User: How can a helical minibinder fit a site on bacterial damage-inducible protein DinB that mixes charged side chains, exposed loop backbone and nonpolar patches?
Target: MYKRIEDFLADWKNEKEGTLKVFSELTDESLTKQIPNYKRTPGRLAWHIVLTIDELMSRTGLKLDAPAENAPIPSKVADVIAAYGKASDSLYNEIMNTWVDSDLEIEVNMYGEMWKKGMILNVLIKHEIHHRAQLTVLMRQLGLKVPGLYGPSEEEWAQSGMQAPLI
Starting binder: SERVMMLKFEYEEILDDMQDAMYALVLQIEATDDPDEKAALEAALEELMEEFSAVKAEEEEEIKQVVAEEAAEEHHHH

Computed backbone of the complex, before any changes:
Amino acid sequence: MYKRIEDFLADWKNEKEGTLKVFSELTDESLTKQIPNYKRTPGRLAWHIVLTIDELMSRTGLKLDAPAENAPIPSKVADVIAAYGKASDSLYNEIMNTWVDSDLEIEVNMYGEMWKKGMILNVLIKHEIHHRAQLTVLMRQLGLKVPGLYGPSEEEWAQSGMQAPLI
Amino acid sequence: SERVMMLKFEYEEILDDMQDAMYALVLQIEATDDPDEKAALEAALEELMEEFSAVKAEEEEEIKQVVAEEAAEEHHHH
Repeated sequence: MYKRIEDFLADWKNEKEGTLKVFSELTDESLTKQIPNYKRTPGRLAWHIVLTIDELMSRTGLKLDAPAENAPIPSKVADVIAAYGKASDSLYNEIMNTWVDSDLEIEVNMYGEMWKKGMILNVLIKHEIHHRAQLTVLMRQLGLKVPGLYGPSEEEWAQSGMQAPLI
Repeated sequence: SERVMMLKFEYEEILDDMQDAMYALVLQIEATDDPDEKAALEAALEELMEEFSAVKAEEEEEIKQVVAEEAAEEHHHH
């Protein structure tokens, strides 16, 4: 749970940068590709990340520059990236300009349960990291490049002439 | 709760299938040159988008009902 606005803003900026790095390695063609025995596509996972921002945060009373909840997956990666950038920047700016640390203790209605705003922000961060990890695994299986987020990628280790750790 | 998680899972499958269907319509609209066919596909997409929103609203109401029932049950067992 977040207790300070600046802690969330720093994390969100970092996670936004990481998500944009991942989305930038997608191709329009890759958005619809499936692997055997797995229903979700890269387009599906990426768009879910985008749509969840406003789905969660609109319940706190924020108004974001985000796609409608019923917006279909775009056919172009550039449109996914643009929508993510707008939603994530809108969230950053709205929280920075309209929230203070004490607001994080305010409870809001989340599907009939009362959640503190600081908990909702924590769930948003965890949700994005979780589905982004699912997306990067799928991207590897499809032969796409996977960027380093919390350390070098296998590709980045190889470029340096070293072997990636087996973690 | 377990009941809420099962409900979210069931709706997630329905909404996933609807997103896949909407995405197929988006691709068909982009591939179609005939204005009448394109307009018919766009109308079908709009209808499916409205159905998606209706399903999302139904999910929210069912989750609220389960949460309220669980709260009432907890009070009676204390």

Advisor: It has to balance charge pairing, hydrogen bonding and shape. Every structure and outcome discussed here is computed, not measured.

User: Each step is compared with the baseline, the best design so far. Is predicted binding enhanced by M22L with E30T?

Advisor: No, it is predicted to be greatly diminished. Binder Met22 only grazes target Asn70 and Pro72, while binder Glu30 hydrogen-bonds to target Ser75. Threonine may be too short for that bond, but the variant cannot be placed reliably, leaving its contacts unknown.

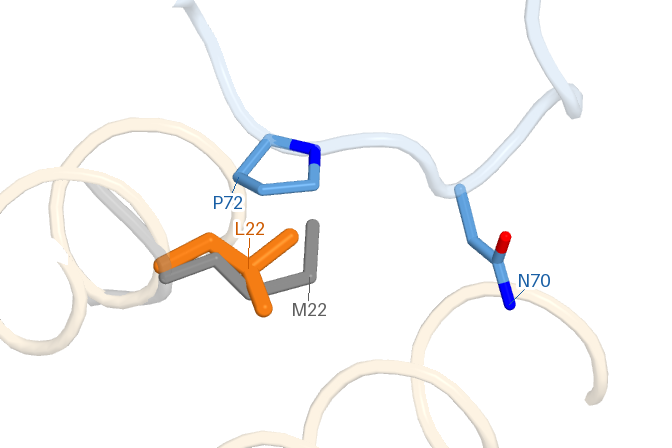
M22L beside target Asn70 and Pro72, with the old side chain gray, the new one orange and target residues blue. Throughout, dashed lines are the polar contacts of just the one model drawn; the description keeps to bonds found in a majority of the models.

User: Would M49H with F52L be expected to raise or lower binding?

Advisor: Lower it sharply, most likely. Binder Met49 and Phe52 cover target Glu69, Asn70 and Pro72. Reshaping both may spoil the fit to this loop; no dependable arrangement emerges.

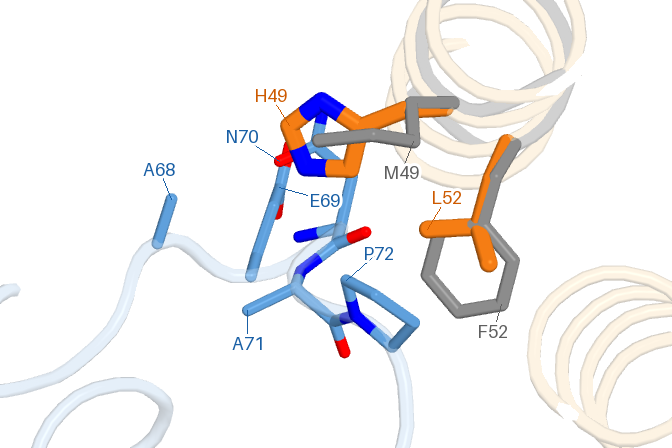
M49H and F52L, overlaid on the baseline pose, near target Glu69, Asn70 and Pro72.

User: Do Y23L, M49T and S53Y tighten or loosen the modelled complex?

Advisor: They loosen it greatly. Binder Tyr23 rests against target Leu31, Thr32 and Ile73, while binder Met49 and Ser53 engage target Asn70. A bulky tyrosine at 53 could crowd that loop, though the variant's position is uncertain.

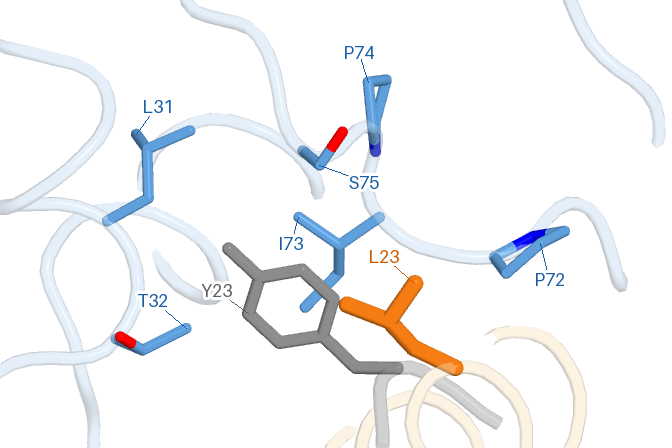
Y23L near target Leu31, Thr32 and Ile73.

User: Rate the combination of K8A, M22R and F52Q.

Advisor: Very harmful, most likely, with no trustworthy placement. Binder Lys8 and Met22 hardly reach the target, so losing the ring that lies against target Glu69 and Asn70 is one plausible cause.

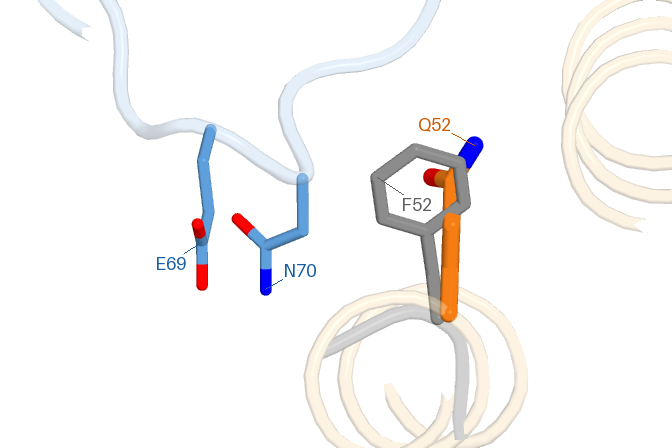
F52Q, overlaid on the baseline pose, beside target Glu69 and Asn70.

User: With E30D, L45M and F52K, is modelled binding tightened or loosened?

Advisor: Much loosened, by the look of the prediction, which finds no settled complex. The ring at binder position 52 goes again, aspartate shortens the reach toward target Ser75, and binder Leu45 only skims target Pro72. Their effects cannot be separated.

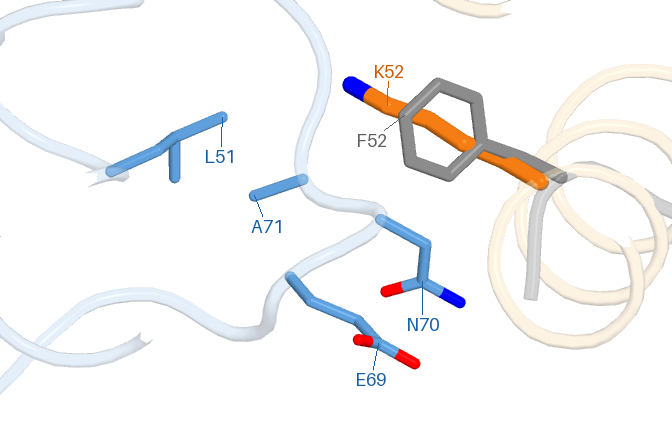
F52K, overlaid on the baseline pose, near target Glu69 and Asn70.

User: Is predicted binding enhanced by E60Q?

Advisor: No, it is predicted to be essentially unaltered. Binder Gln60 gives up the salt bridge to target Arg59 but still lies against target Tyr111, suggesting that this charge is dispensable. The starting design remains the baseline.

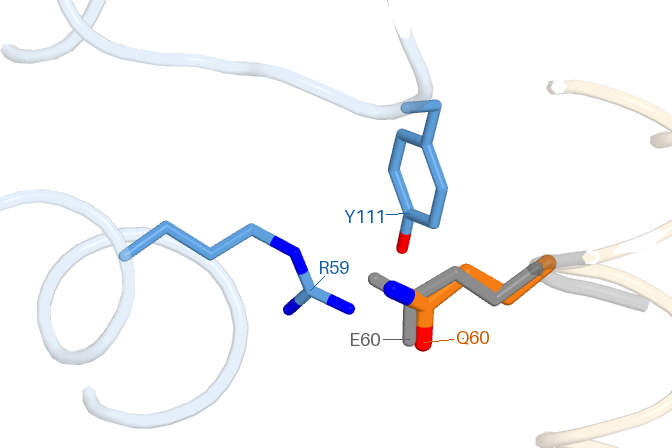
E60Q with target Arg59 and Tyr111.

User: Would Y23R with F52L be expected to raise or lower binding?

Advisor: Lower it, most likely. Binder Arg23 keeps target Thr32 but loses Leu31 and Ile73, and binder Leu52 keeps target Asn70 but loses Glu69. New contacts from binder Gln19 to target Ile73 and binder Met22 to target Pro72 apparently fail to compensate.

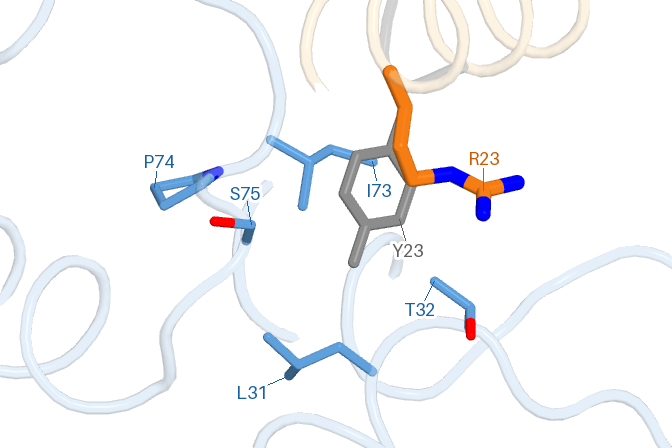
Y23R near target Leu31, Thr32 and Ile73.

User: In the model, do Q19M and F52Y tighten or loosen the complex?

Advisor: They tighten it, and this variant becomes the baseline. Binder Gln19 hydrogen-bonds to the backbone of target Ala71 and Ile73; methionine instead nestles among target Arg44, Trp47, Pro72 and Ile73. A flexible nonpolar chain plausibly suits that largely greasy pocket. Binder Tyr52 keeps a ring against target Asn70 and may share the credit.

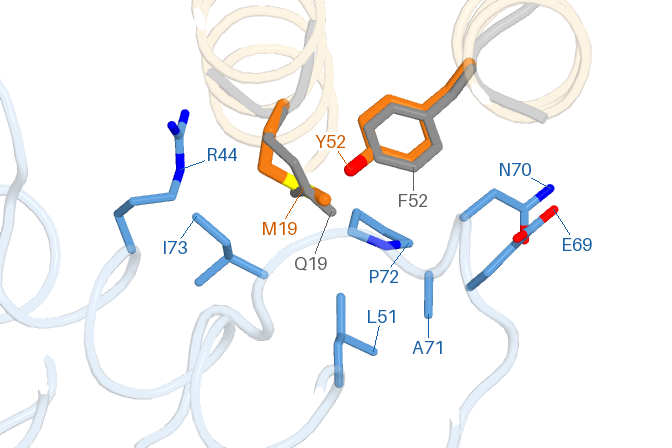
Q19M and F52Y with target Arg44, Asn70, Pro72 and Ile73.

User: Rate M19L with V26T.

Advisor: Strongly harmful, most likely, and the model cannot seat the binder convincingly. Branched leucine may fit Met19's pocket poorly, or threonine's hydroxyl may be unwelcome where binder Val26 meets target Pro72.

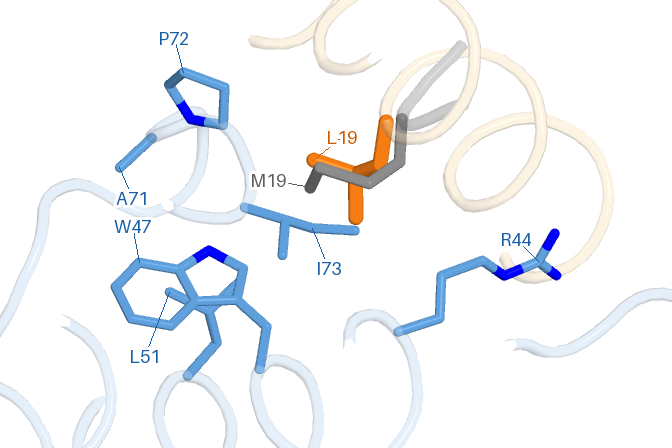
M19L among target Arg44, Trp47, Pro72 and Ile73.

User: With Y23Q, is modelled binding tightened or loosened?

Advisor: Tightened, according to the prediction, so this substitution joins the baseline. Binder Gln23 touches target Thr32 and Ile73, just as the tyrosine does by this stage. The contacts do not explain the gain, but a ring is evidently unnecessary here.

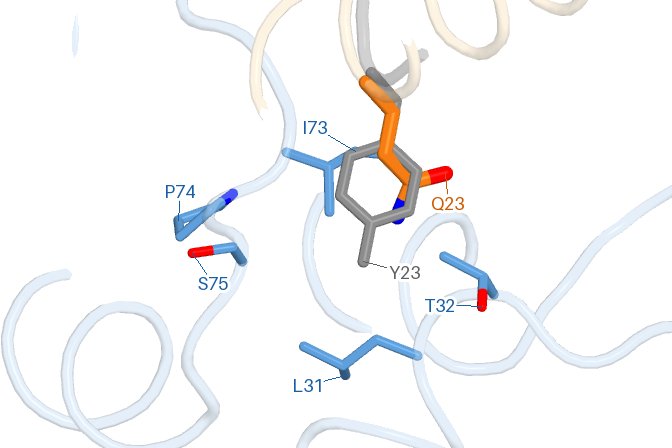
Y23Q near target Thr32 and Ile73.

User: Is predicted binding enhanced by E13D, M19Q and Q23G?

Advisor: No, it is predicted to be greatly diminished. Binder Gln19 regains its hydrogen bonds but loses target Trp47 and Pro72. Binder Gly23 makes no lasting contact and may destabilize the helix. These losses seem to outweigh a new backbone hydrogen bond from binder Asp13 to target Lys39 and contact between binder Met22 and target Pro72.

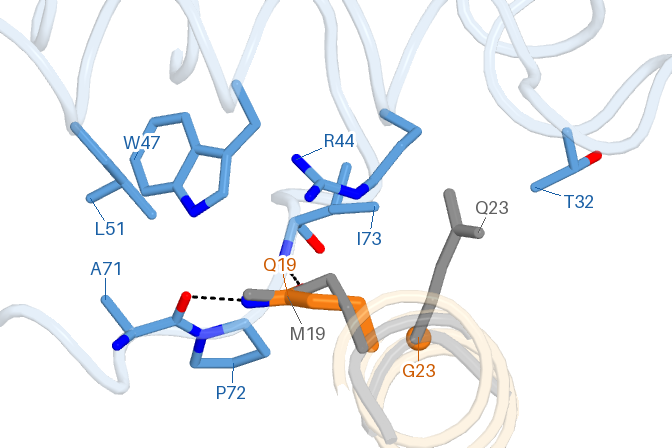
M19Q and Q23G near target Thr32, Trp47, Pro72 and Ile73.

User: Would D16K, V26W and K56H be expected to raise or lower binding?

Advisor: Lower it steeply, most likely, leaving no credible pose. Binder Asp16 pairs with target Arg40 and Arg44, which should repel a lysine. Tryptophan may also crowd target Pro72, and histidine is a poor replacement for binder Lys56 opposite target Glu55.

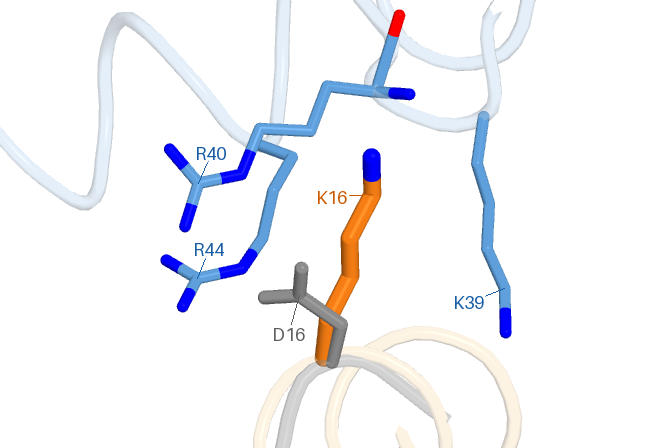
D16K, overlaid on the baseline pose, near target Lys39, Arg40 and Arg44.

User: Do M22H and K64Q tighten or loosen the modelled complex?

Advisor: They loosen it greatly, and its geometry becomes uncertain. Binder Lys64 lies against target Tyr111, a contact glutamine may not match. Binder Met22 is marginal to the interface, so the contacts hardly explain a loss this large.

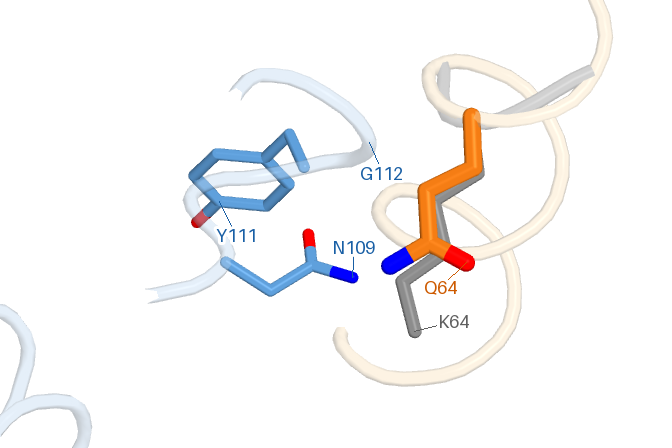
K64Q, overlaid on the baseline pose, beside target Tyr111.

User: Rate M19Y with Y52R.

Advisor: Very harmful, most likely, with no reliable docking. A rigid tyrosine may not fit beside target Trp47 and Pro72, while arginine removes the binder's ring from target Asn70.

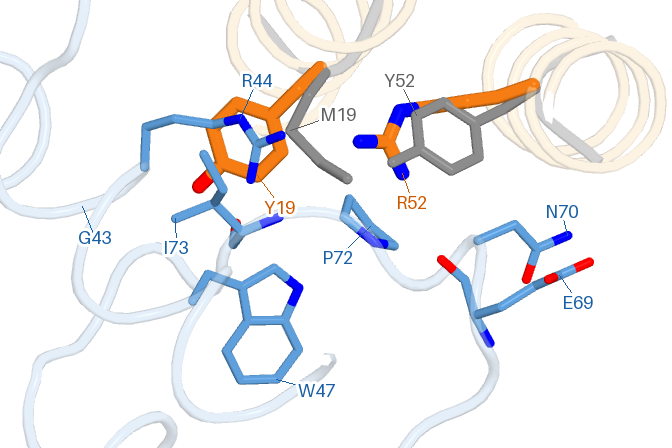
M19Y and Y52R, overlaid on the baseline pose, near target Trp47, Asn70 and Pro72.

User: With E12D, L45W and E60D, is modelled binding tightened or loosened?

Advisor: Far looser, by the look of the model, which settles on no clear arrangement. Shorter acids may miss target Arg40 and Arg59, and tryptophan adds bulk near target Pro72. Since E60Q is tolerated, losing the Arg59 bridge alone seems an unlikely explanation.

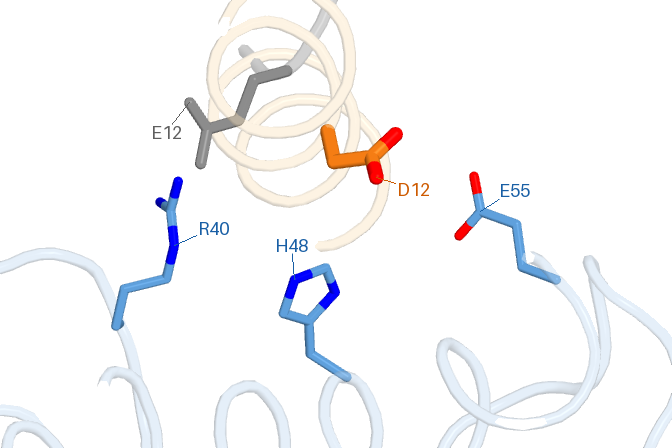
E12D near target Arg40, His48 and Glu55.

User: Is predicted binding enhanced by F9Q, E10K and M49Q?

Advisor: Yes, it is predicted to be enhanced, and all three enter the baseline. Binder Gln49 loses target Pro72 but keeps its hold on target Asn70, adding a hydrogen bond to that residue's backbone. Binder positions 9 and 10 make no persistent target contact before or after, though they could act indirectly.

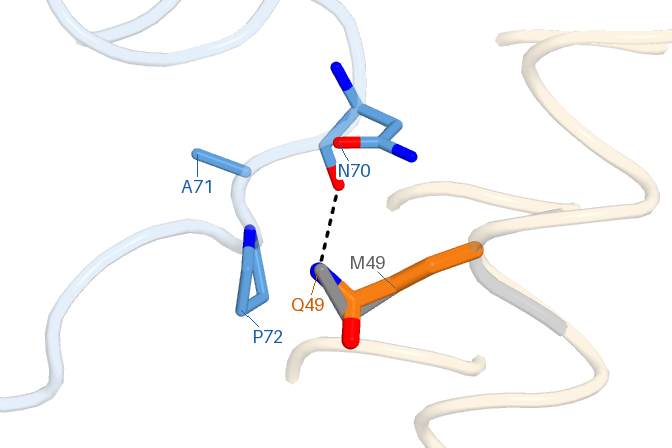
M49Q beside target Asn70, Ala71 and Pro72.

User: Would D17E with Q49A be expected to raise or lower binding?

Advisor: Neither; predicted binding is about the same, so the baseline stays. Binder Glu17 loses the salt bridge to target Lys39. Binder Ala49 still touches target Asn70 and bonds to it through its own backbone, but lacks glutamine's added hydrogen bond. That casts doubt on this bond as the source of the previous gain.

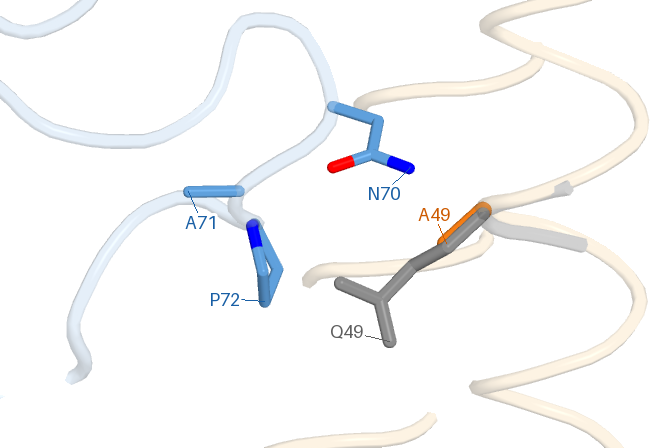
Q49A beside target Asn70, Ala71 and Pro72.

User: In the model, do E12R and K56E tighten or loosen the complex?

Advisor: They loosen it. Binder Arg12 loses the salt bridge to target Arg40 and only brushes His48. Binder Glu56 loses the bridge to target Glu55 and sits near the like-charged Glu69. Binder Asp16, Ser53 and Lys64 also let go of target Arg40, Glu69 and Tyr111, respectively, suggesting that the charge reversals disturb the wider interface.

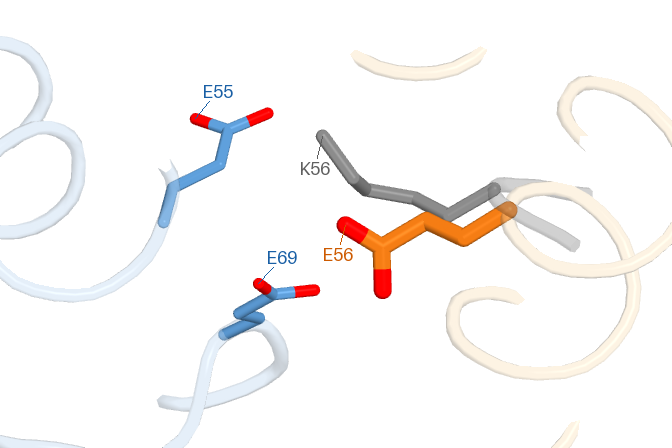
K56E near target Glu55 and Glu69.

User: Which design is best overall?

Advisor: The one carrying F9Q, E10K, Q19M, Y23Q, M49Q and F52Y. It is predicted to bind far better than the start, with a confidently modelled interface.
Final binder: SERVMMLKQKYEEILDDMMDAMQALVLQIEATDDPDEKAALEAALEELQEEYSAVKAEEEEEIKQVVAEEAAEEHHHH

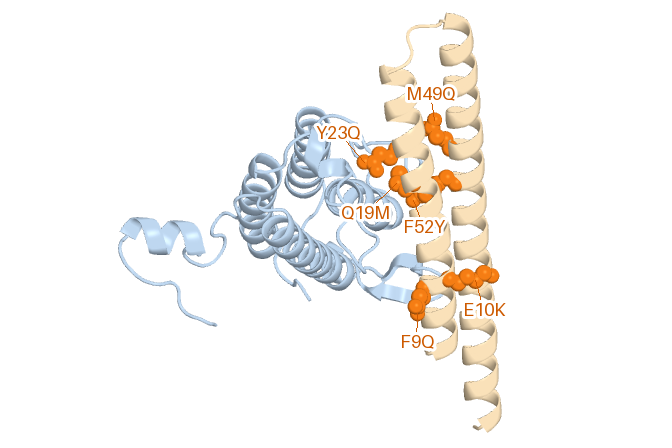
The final complex, with the target pale blue, the binder pale orange and side chains that differ from the start as orange spheres.

User: What does this target want from a binder?

Advisor: On the binder's first helix, the predictions favor acids at 12 and 16 facing target Arg40 and Arg44, and methionine at 19 in the pocket by target Trp47, Pro72 and Ile73. They prefer glutamine to tyrosine at 23, and retain Val26 against target Pro72 and Glu30 bonded to target Ser75.

On the second helix, they favor an aromatic ring at 52 and serine at 53 along the target's Glu69–Asn70 loop, with glutamine or alanine at 49. Binder Lys56 pairs with target Glu55, while binder Ile63, Lys64 and Val67 cover target Tyr111 through Glu113. The salt bridges from binder positions 17 and 60 appear optional.

The predictions argue against charge reversals at binder positions 12, 16 and 56, glycine at 23, tryptophan at 26 or 45, and replacing Met19, Met22 or the ring at 52. These warnings come from combined substitutions, so individual blame remains an inference.